# A nanobody against a ribbon-helix-helix protein: worked questions

## The starting interface

The target is a ribbon-helix-helix protein CopG domain-containing protein from Actinomycetes; proteins of this fold commonly bind DNA. The binder is a nanobody. Everything here, structures and outcomes alike, comes from computational prediction, and no assay has tested any of it.

Target sequence: MPDATRLSVNINQESAAALKEITERRGISNTEAIRRAIAIYKLIEEETANGNKIQIKDGKTVREIVMLA

Starting nanobody: QVQLQESGGGLEQAGDSLRLSCAASGLPASTHSGGWFRQAPGKEREFVAYISAGAYIAYYTNSVKGRFTISRDNAKNTVYLQMNSLKPEDTAVYYCARRRGSSVLPRPGQADYWGQGTQVTVSS

Backbone model:
Amino acid sequence: MPDATRLSVNINQESAAALKEITERRGISNTEAIRRAIAIYKLIEEETANGNKIQIKDGKTVREIVMLA
Amino acid sequence: QVQLQESGGGLEQAGDSLRLSCAASGLPASTHSGGWFRQAPGKEREFVAYISAGAYIAYYTNSVKGRFTISRDNAKNTVYLQMNSLKPEDTAVYYCARRRGSSVLPRPGQADYWGQGTQVTVSS
Repeated sequence: MPDATRLSVNINQESAAALKEITERRGISNTEAIRRAIAIYKLIEEETANGNKIQIKDGKTVREIVMLA
Repeated sequence: QVQLQESGGGLEQAGDSLRLSCAASGLPASTHSGGWFRQAPGKEREFVAYISAGAYIAYYTNSVKGRFTISRDNAKNTVYLQMNSLKPEDTAVYYCARRRGSSVLPRPGQADYWGQGTQVTVSS
């Protein structure tokens, strides 16, 4: 079995509430939610570093997401 | 009682810049996202820009991306919209909106609080 990396972090109340909402809705653990969040964040970082844009299409409406510093 | 006060609207020429401000009272800045919608005469109110409560994420409609920048100053409980390279199609009443909670991209019916609006007019 591959070794796991242990992570211990403090998160603010807003992030904790969002994590709870996601895990309850999806029926997944905190660990699994964090793995998925890291995977999507890495995708966003790589695509934007390559000059690509992240957009949400809602029917005919398009909104662009900008990650802030 | 929550109050939102927009300021900074006016008459500008195409290519000019304008900065809108929305000062809020009666709500905690750190737990409320905020942003701007606009409505031109005879049109539906449309999303312009929005910034999350934690200021981690901003959202822009495509027609303003690269020209408009949203920001916030939580100490002043104020959300700003910097509008550069103005075009006549930016002419509208601009409404400040605030919403309790995190970064869910808002639709017009999802704001908890609205300002009274400020007119921006851009001539050729």

Residues are numbered sequentially along each chain shown, not by an antibody scheme.

In the starting model, the nanobody's CDR2 runs along the target's strand. The backbones of binder Tyr56, Ala58 and Tyr60 hydrogen-bond with those of target Leu68, Val66 and Glu64. Around them, binder Ile51 and Ala58 rest on Leu68, Ile57 on Met67, Tyr59 on Ile65, and Tyr60 on Val66. Framework residues extend the contact: Phe47 sits against Arg63, Asn62 hydrogen-bonds to Gln55 and touches Val62, and Lys65 forms a salt bridge with Glu64. From CDR3, Arg107 pairs with Asp58, and Ser102 meets Glu14 on a target helix.

Each round tries one or two replacements on the working design, meaning the best so far.

## The Leu68 end and the Arg63 side

Q: Binder Tyr56, in CDR2, shares a backbone hydrogen bond with target Leu68. Does Tyr56Leu improve binding to the target?

A: No, it is predicted to be roughly neutral, and the working design stays as it is. Leu56 keeps the same backbone bond. The likely reason is that this contact depends little on the side chain.

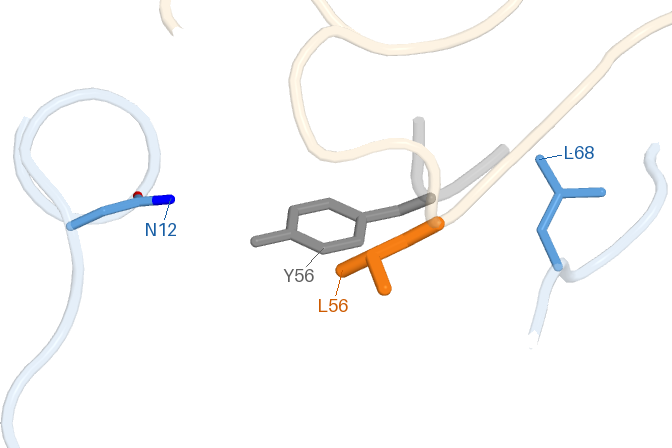
Tyr56Leu in close-up, with the old side chain gray, the new one orange, and target residues Asn12 and Leu68 blue. In every panel, a dashed line is a polar contact in that particular model; only those that persist from model to model count as bonds in the text.

Q: Pro106, in CDR3, only grazes target Arg63. Does the Pro106Gly variant represent an improvement in binding to the target?

A: Yes, a predicted improvement, so Gly106 is carried forward. Gly106 itself still only grazes Arg63, but Tyr59 now lies against Arg63 and Ser102 hydrogen-bonds to Glu14. Glycine is smaller and more flexible than proline, which may let the neighbours settle better.

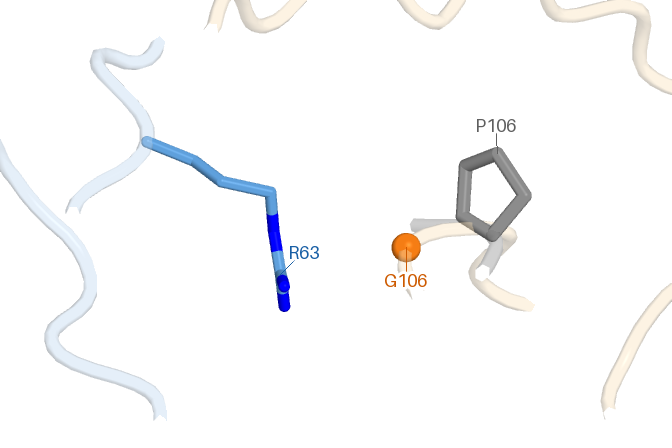
Pro106Gly in close-up, with target residue Arg63.

Q: Gly106 lightly touches Arg63, while its neighbour Arg107 holds a salt bridge with target Asp58. What does Gly106Leu with Arg107Ser do to the strength of the complex?

A: It is predicted to weaken it greatly, and the replacements are dropped. The model gives no trustworthy arrangement, so there are no new contacts to read. Serine carries no charge to pair with Asp58, a plausible part of the loss, though the two changes cannot be separated.

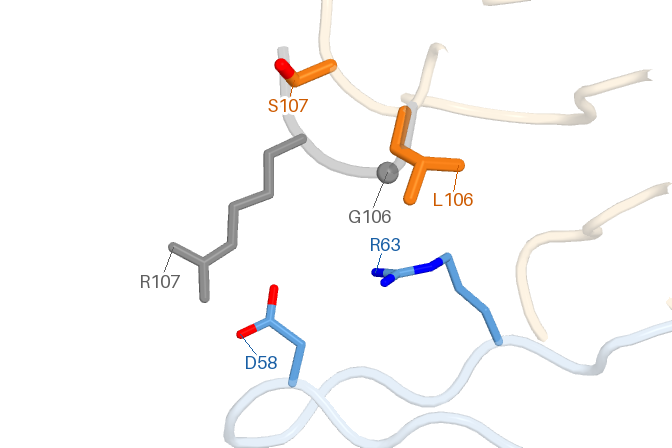
Gly106Leu and Arg107Ser in close-up, with target residues Asp58 and Arg63.

## CDR2 and CDR3 changed together

Q: In the working design, Tyr56 hydrogen-bonds to target Asn12 as well as pairing with Leu68 through its backbone. Ser103, in CDR3, has no steady contact. Describe how the Tyr56Asn, Ser103Lys variant binds the target compared with the working design.

A: It is predicted to bind more weakly, and the working design stands. Asn56 keeps the backbone bond but not the one to Asn12. Lys103 just reaches Glu21, and Ser102 no longer rests on Glu14. The contacts do not show which replacement is at fault.

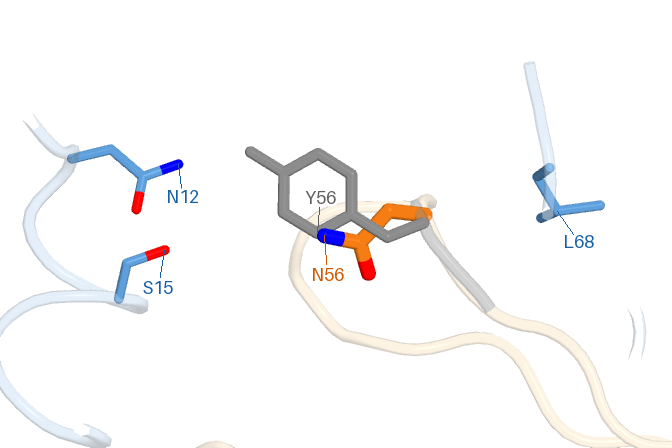
Tyr56Asn in close-up, with target residues Asn12, Ser15 and Leu68.

Q: Ala55 brushes target Leu68. Ala58, also in CDR2, rests on Leu68 and shares a backbone hydrogen bond with Val66. Does Ala55Pro with Ala58Leu improve binding to the target?

A: No, the pair is predicted to make binding worse, and neither is kept. Leu58 holds its old contacts and adds Val66, and the backbone of Gly106 gains a hydrogen bond to Arg63. However, Ile51 loses Leu68. The bulkier Leu58 may be crowding Ile51 out, though Pro55 could also contribute.

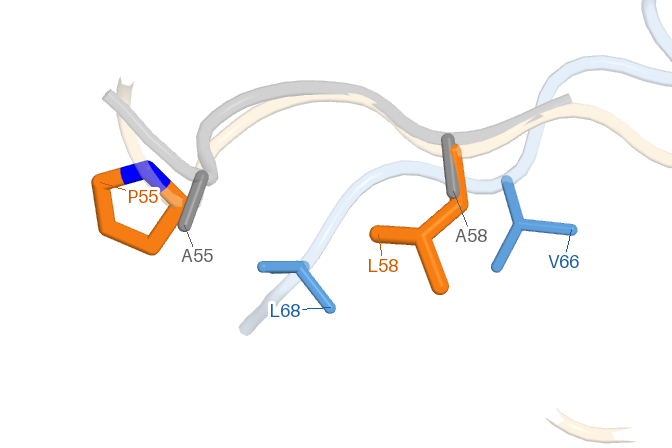
Ala58Leu and Ala55Pro in close-up, with target residues Val66 and Leu68.

Q: Gly101 has no steady contact, and Gly106 touches Arg63 only lightly; both are in CDR3. Does the Gly101Asn, Gly106Met variant represent an improvement in binding to the target?

A: No, a predicted regression, and the working design is unchanged. Asn101 skims Glu14. Met106 lies on Arg63 and hydrogen-bonds to it through its backbone, and the backbone of Gly54 gains a bond to Glu14. Tyr59, though, loses Arg63, perhaps because the larger Met106 takes its place.

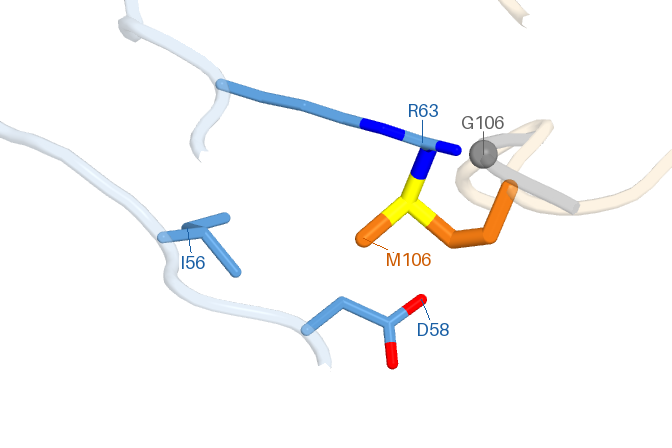
Gly106Met in close-up, with target residues Ile56, Asp58 and Arg63.

Q: Ala58 sits on Leu68 and pairs with Val66 through its backbone, while Gly106 lies at the edge of Arg63. What does Ala58Ile with Gly106Tyr do to the strength of the complex?

A: It is predicted to weaken it severely, and both are discarded. No reliable arrangement emerges, so the new contacts are unknown. Both replacements add bulk where the working design has very small residues, so crowding is a reasonable guess.

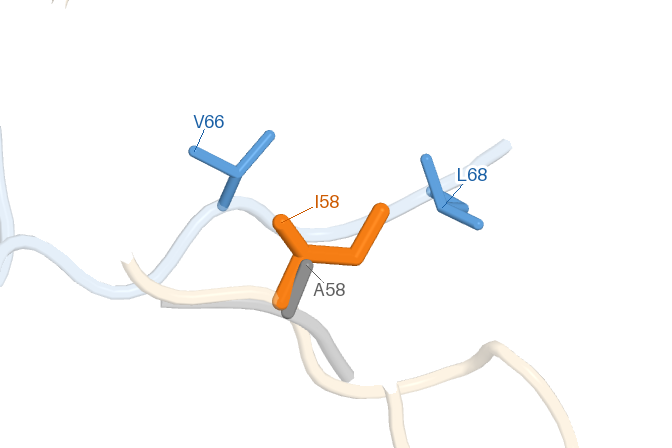
Ala58Ile in close-up, with target residues Val66 and Leu68.

Q: Gly106 again borders Arg63, and Gln110, further along CDR3, makes no steady contact. Describe how the Gly106Thr, Gln110Glu variant binds the target compared with the working design.

A: It is expected to bind more weakly, so the working design remains. Thr106 now rests on Arg63, and Glu110 still touches nothing steadily. Tyr59 loses Arg63, while Ser102 shifts from Glu14 to Ala18. The backbone of Gly54 gains a hydrogen bond to Glu14. A side chain at 106 may be displacing Tyr59 from Arg63.

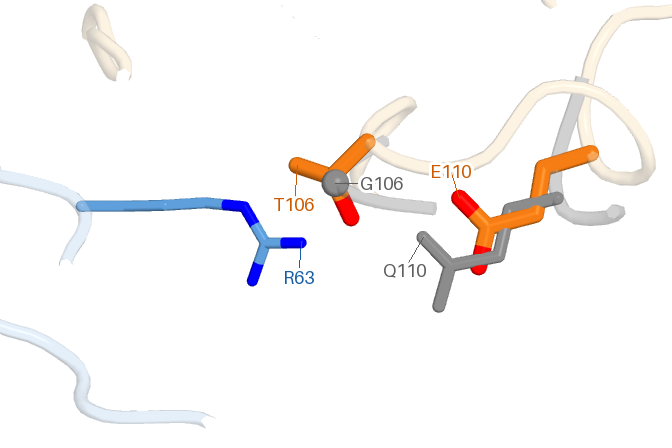
Gly106Thr and Gln110Glu in close-up, with target residue Arg63.

## Position 59 and its neighbours

Q: Tyr59, in CDR2, lies against target Arg63 and Ile65. Does Tyr59Phe improve binding to the target?

A: No, it is predicted to make binding worse, and Tyr59 stays. Phe59 keeps both contacts and adds Ile56. The backbone of Gly54 gains a hydrogen bond to Glu14, while Ser102 loses its own. Only a hydroxyl has been removed, and the contacts do not clearly explain the cost.

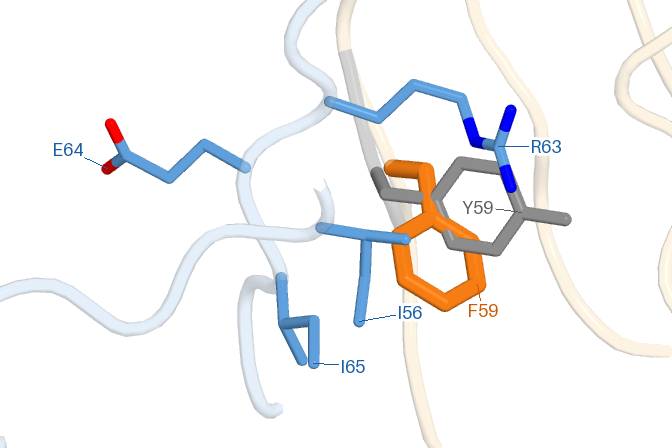
Tyr59Phe in close-up, with target residues Ile56, Arg63, Glu64 and Ile65.

Q: Tyr56 hydrogen-bonds to Asn12 and pairs with Leu68 through its backbone; Tyr59 covers Arg63 and Ile65. Does the Tyr56Gln, Tyr59Leu variant represent an improvement in binding to the target?

A: Yes, a predicted improvement, and both replacements join the working design. Gln56 keeps the backbone bond but loses Asn12. Leu59 reaches Ile56, Arg63 and Ile65. Gly54 gains a backbone bond to Glu14, as Ser102 gives up its contacts there. Leucine's greasy side chain plausibly suits the two isoleucines, but the gain belongs to the pair.

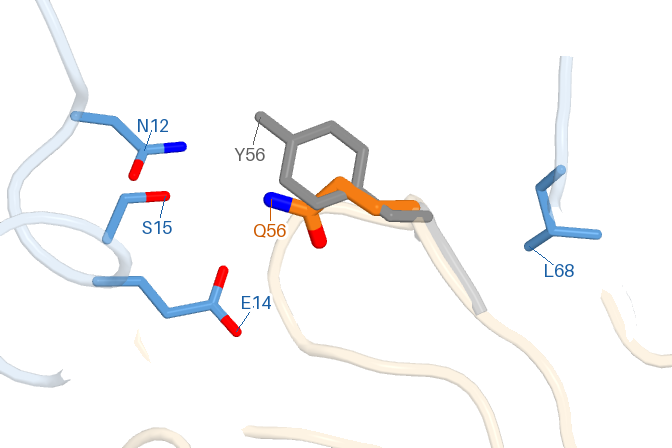
Tyr56Gln in close-up, with target residues Asn12, Glu14, Ser15 and Leu68.

Q: The backbone of Gly54 hydrogen-bonds to Glu14, and Ala58 holds its place on Leu68 and beside Val66. What does Gly54Lys with Ala58Asn do to the strength of the complex?

A: It is predicted to weaken it drastically, and neither is adopted. With no dependable arrangement, the new contacts cannot be described. Asn58 would put a larger, polar group against greasy Leu68, which may be part of the problem; the share of Lys54 is unknown.

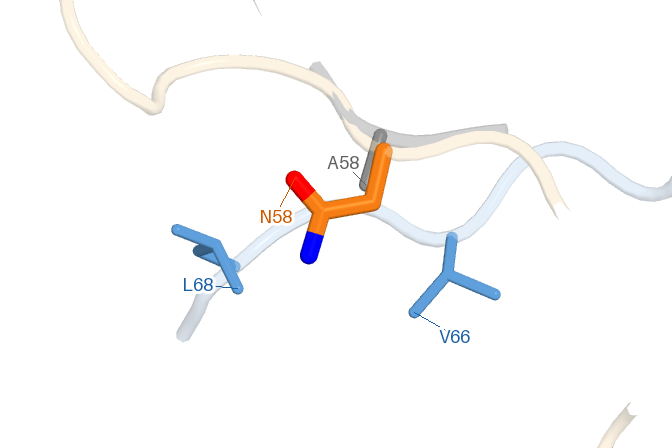
Ala58Asn in close-up, with target residues Val66 and Leu68.

Q: Ile51 rests on Leu68, and Leu59 covers Ile56, Arg63 and Ile65. Describe how the Ile51Trp, Leu59Lys variant binds the target compared with the working design.

A: It is predicted to bind far more weakly, and the working design holds. Again the model offers no arrangement to trust. Lys59 would bring a positive charge near the like-charged Arg63, a likely penalty, though the much larger Trp51 may matter as much.

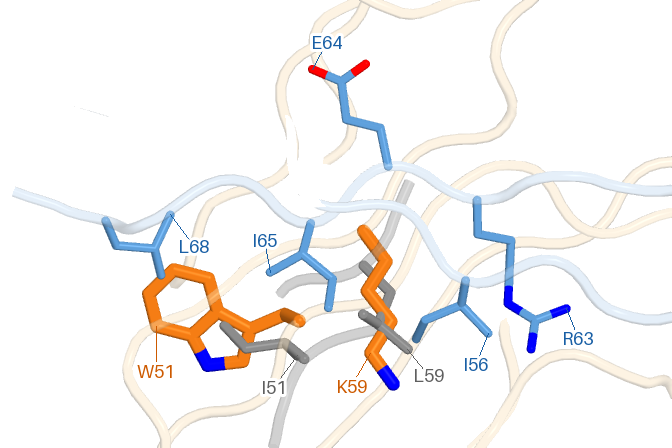
Leu59Lys and Ile51Trp in close-up, with target residues Ile56, Arg63, Glu64, Ile65 and Leu68.

## The Glu14 helix, the Asp58 bridge and the strand

Q: In CDR3, Ser102 now only skims Glu14, Ala18 and Glu21, while Arg107 keeps its salt bridge with Asp58. Does Ser102Lys with Arg107Ala improve binding to the target?

A: No, the pair is predicted to make binding worse, and it is not kept. Lys102 settles on Glu14 and Ala18, but Ala107 has no steady contact, and Asn62 loses its hydrogen bond to Gln55. Losing the charge that paired with Asp58 is the likeliest cost.

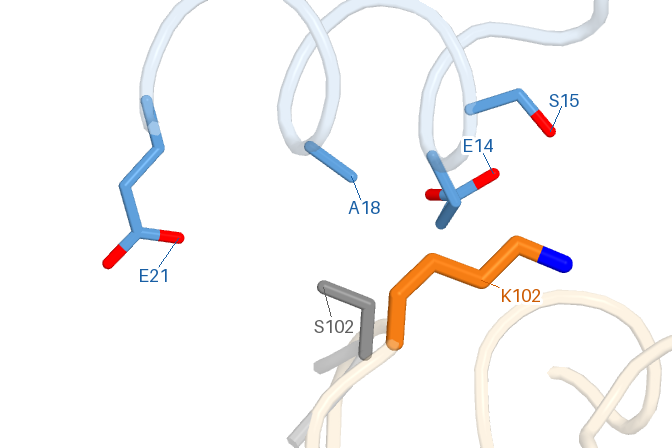
Ser102Lys in close-up, with target residues Glu14, Ser15, Ala18 and Glu21.

Q: Gln56 pairs with Leu68 through its backbone, and Ala58 does so with Val66 while resting on Leu68. Does the Gln56Arg, Ala58Val variant represent an improvement in binding to the target?

A: No, a predicted regression, so Gln56 and Ala58 remain. Both backbone bonds survive, Val58 adds contact with Val66, and the backbone of Gly106 bonds to Arg63. Ile51, however, loses Leu68, possibly because Val58 is bulkier than alanine. Arg56 may also play a part.

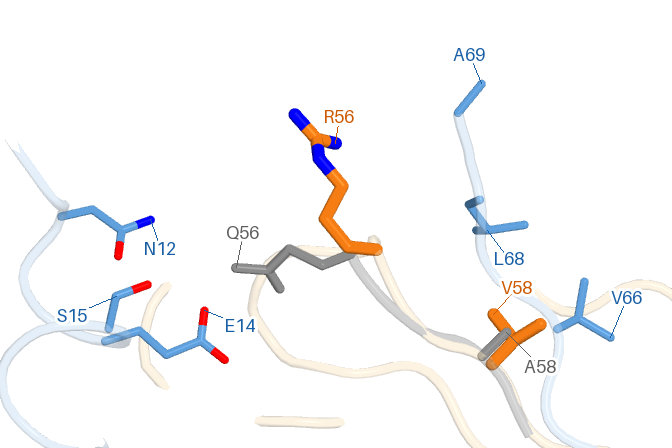
Ala58Val and Gln56Arg in close-up, with target residues Asn12, Glu14, Ser15, Val66, Leu68 and Ala69.

Q: Ala55 brushes Leu68, and Ser102 lightly touches Glu14, Ala18 and Glu21. What does Ala55Lys with Ser102Glu do to the strength of the complex?

A: It is predicted to strengthen it, and both are carried forward. Lys55 still only brushes Leu68. Glu102 rests on Glu14, joined there by Thr31 from CDR1, while Gly54 loses its backbone bond to Glu14. Two like charges side by side would not normally be favorable, so the contacts leave this gain unexplained.

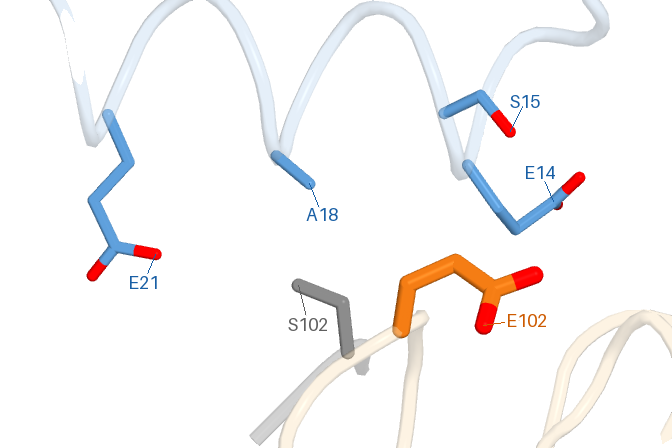
Ser102Glu in close-up, with target residues Glu14, Ser15, Ala18 and Glu21.

Q: Leu59 now lies on Ile65. Describe how the Leu59Ile variant binds the target compared with the working design.

A: It is predicted to bind just about as the working design does, so Leu59 stays. Ile59 keeps Ile65 and adds Arg63. The two side chains are similar in size and equally greasy, which fits the result.

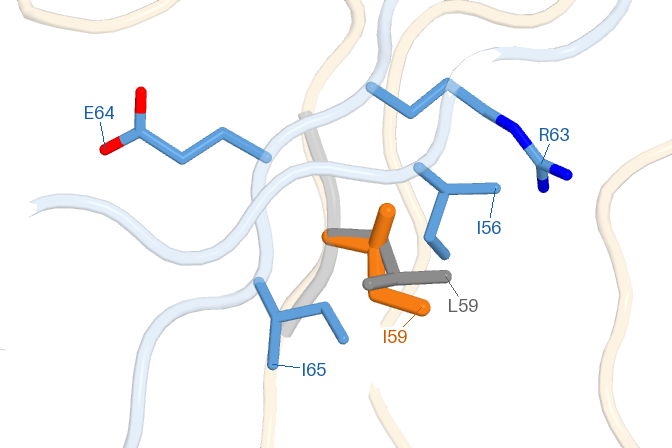
Leu59Ile in close-up, with target residues Ile56, Arg63, Glu64 and Ile65.

## The final design

The best design carries Pro106Gly, Tyr56Gln, Tyr59Leu, Ala55Lys and Ser102Glu. It is predicted to bind far better than the starting nanobody, with moderate confidence in its interface.

Final nanobody: QVQLQESGGGLEQAGDSLRLSCAASGLPASTHSGGWFRQAPGKEREFVAYISAGKQIALYTNSVKGRFTISRDNAKNTVYLQMNSLKPEDTAVYYCARRRGESVLGRPGQADYWGQGTQVTVSS

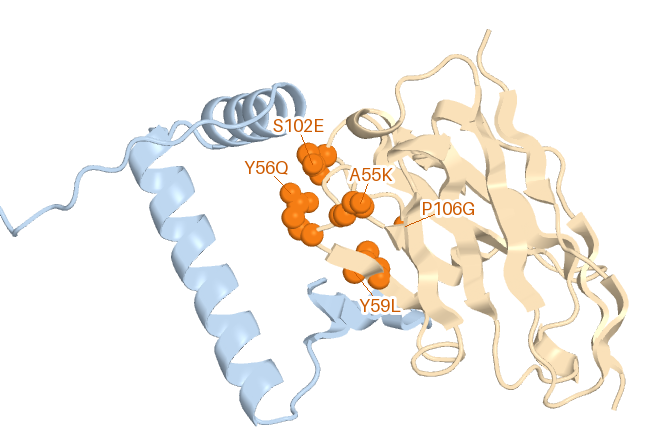
The whole final complex, target pale blue and binder pale orange, with the side chains that differ from the start as orange spheres.

## What this target wants from a binder

The predictions favor a CDR2 that pairs by backbone with the target strand, through positions 56, 58 and 60. Position 56 tolerates a change of side chain: leucine is neutral in place of tyrosine, and glutamine is part of a gain. Position 58 is best left as alanine, since leucine, isoleucine, valine and asparagine all appear in weaker variants, though always with a partner change.

Position 59 favors a greasy, non-aromatic side chain against Ile65; leucine and isoleucine look interchangeable, while lysine appears in a much weaker pair. Position 106 favors glycine. It beats proline directly, and every larger residue tried there belongs to a weaker pair.

Keep an arginine at 107 to face Asp58, as both pairs that remove it fare worse. Near Glu14, glutamate at 102 is accepted alongside Lys55, for reasons the contacts do not reveal. Phe47, Tyr60, Asn62 and Lys65 hold their contacts from start to finish but are never varied, so their importance is only presumed. Above all, avoid bulk beside Leu68 and avoid giving up the charge that meets Asp58.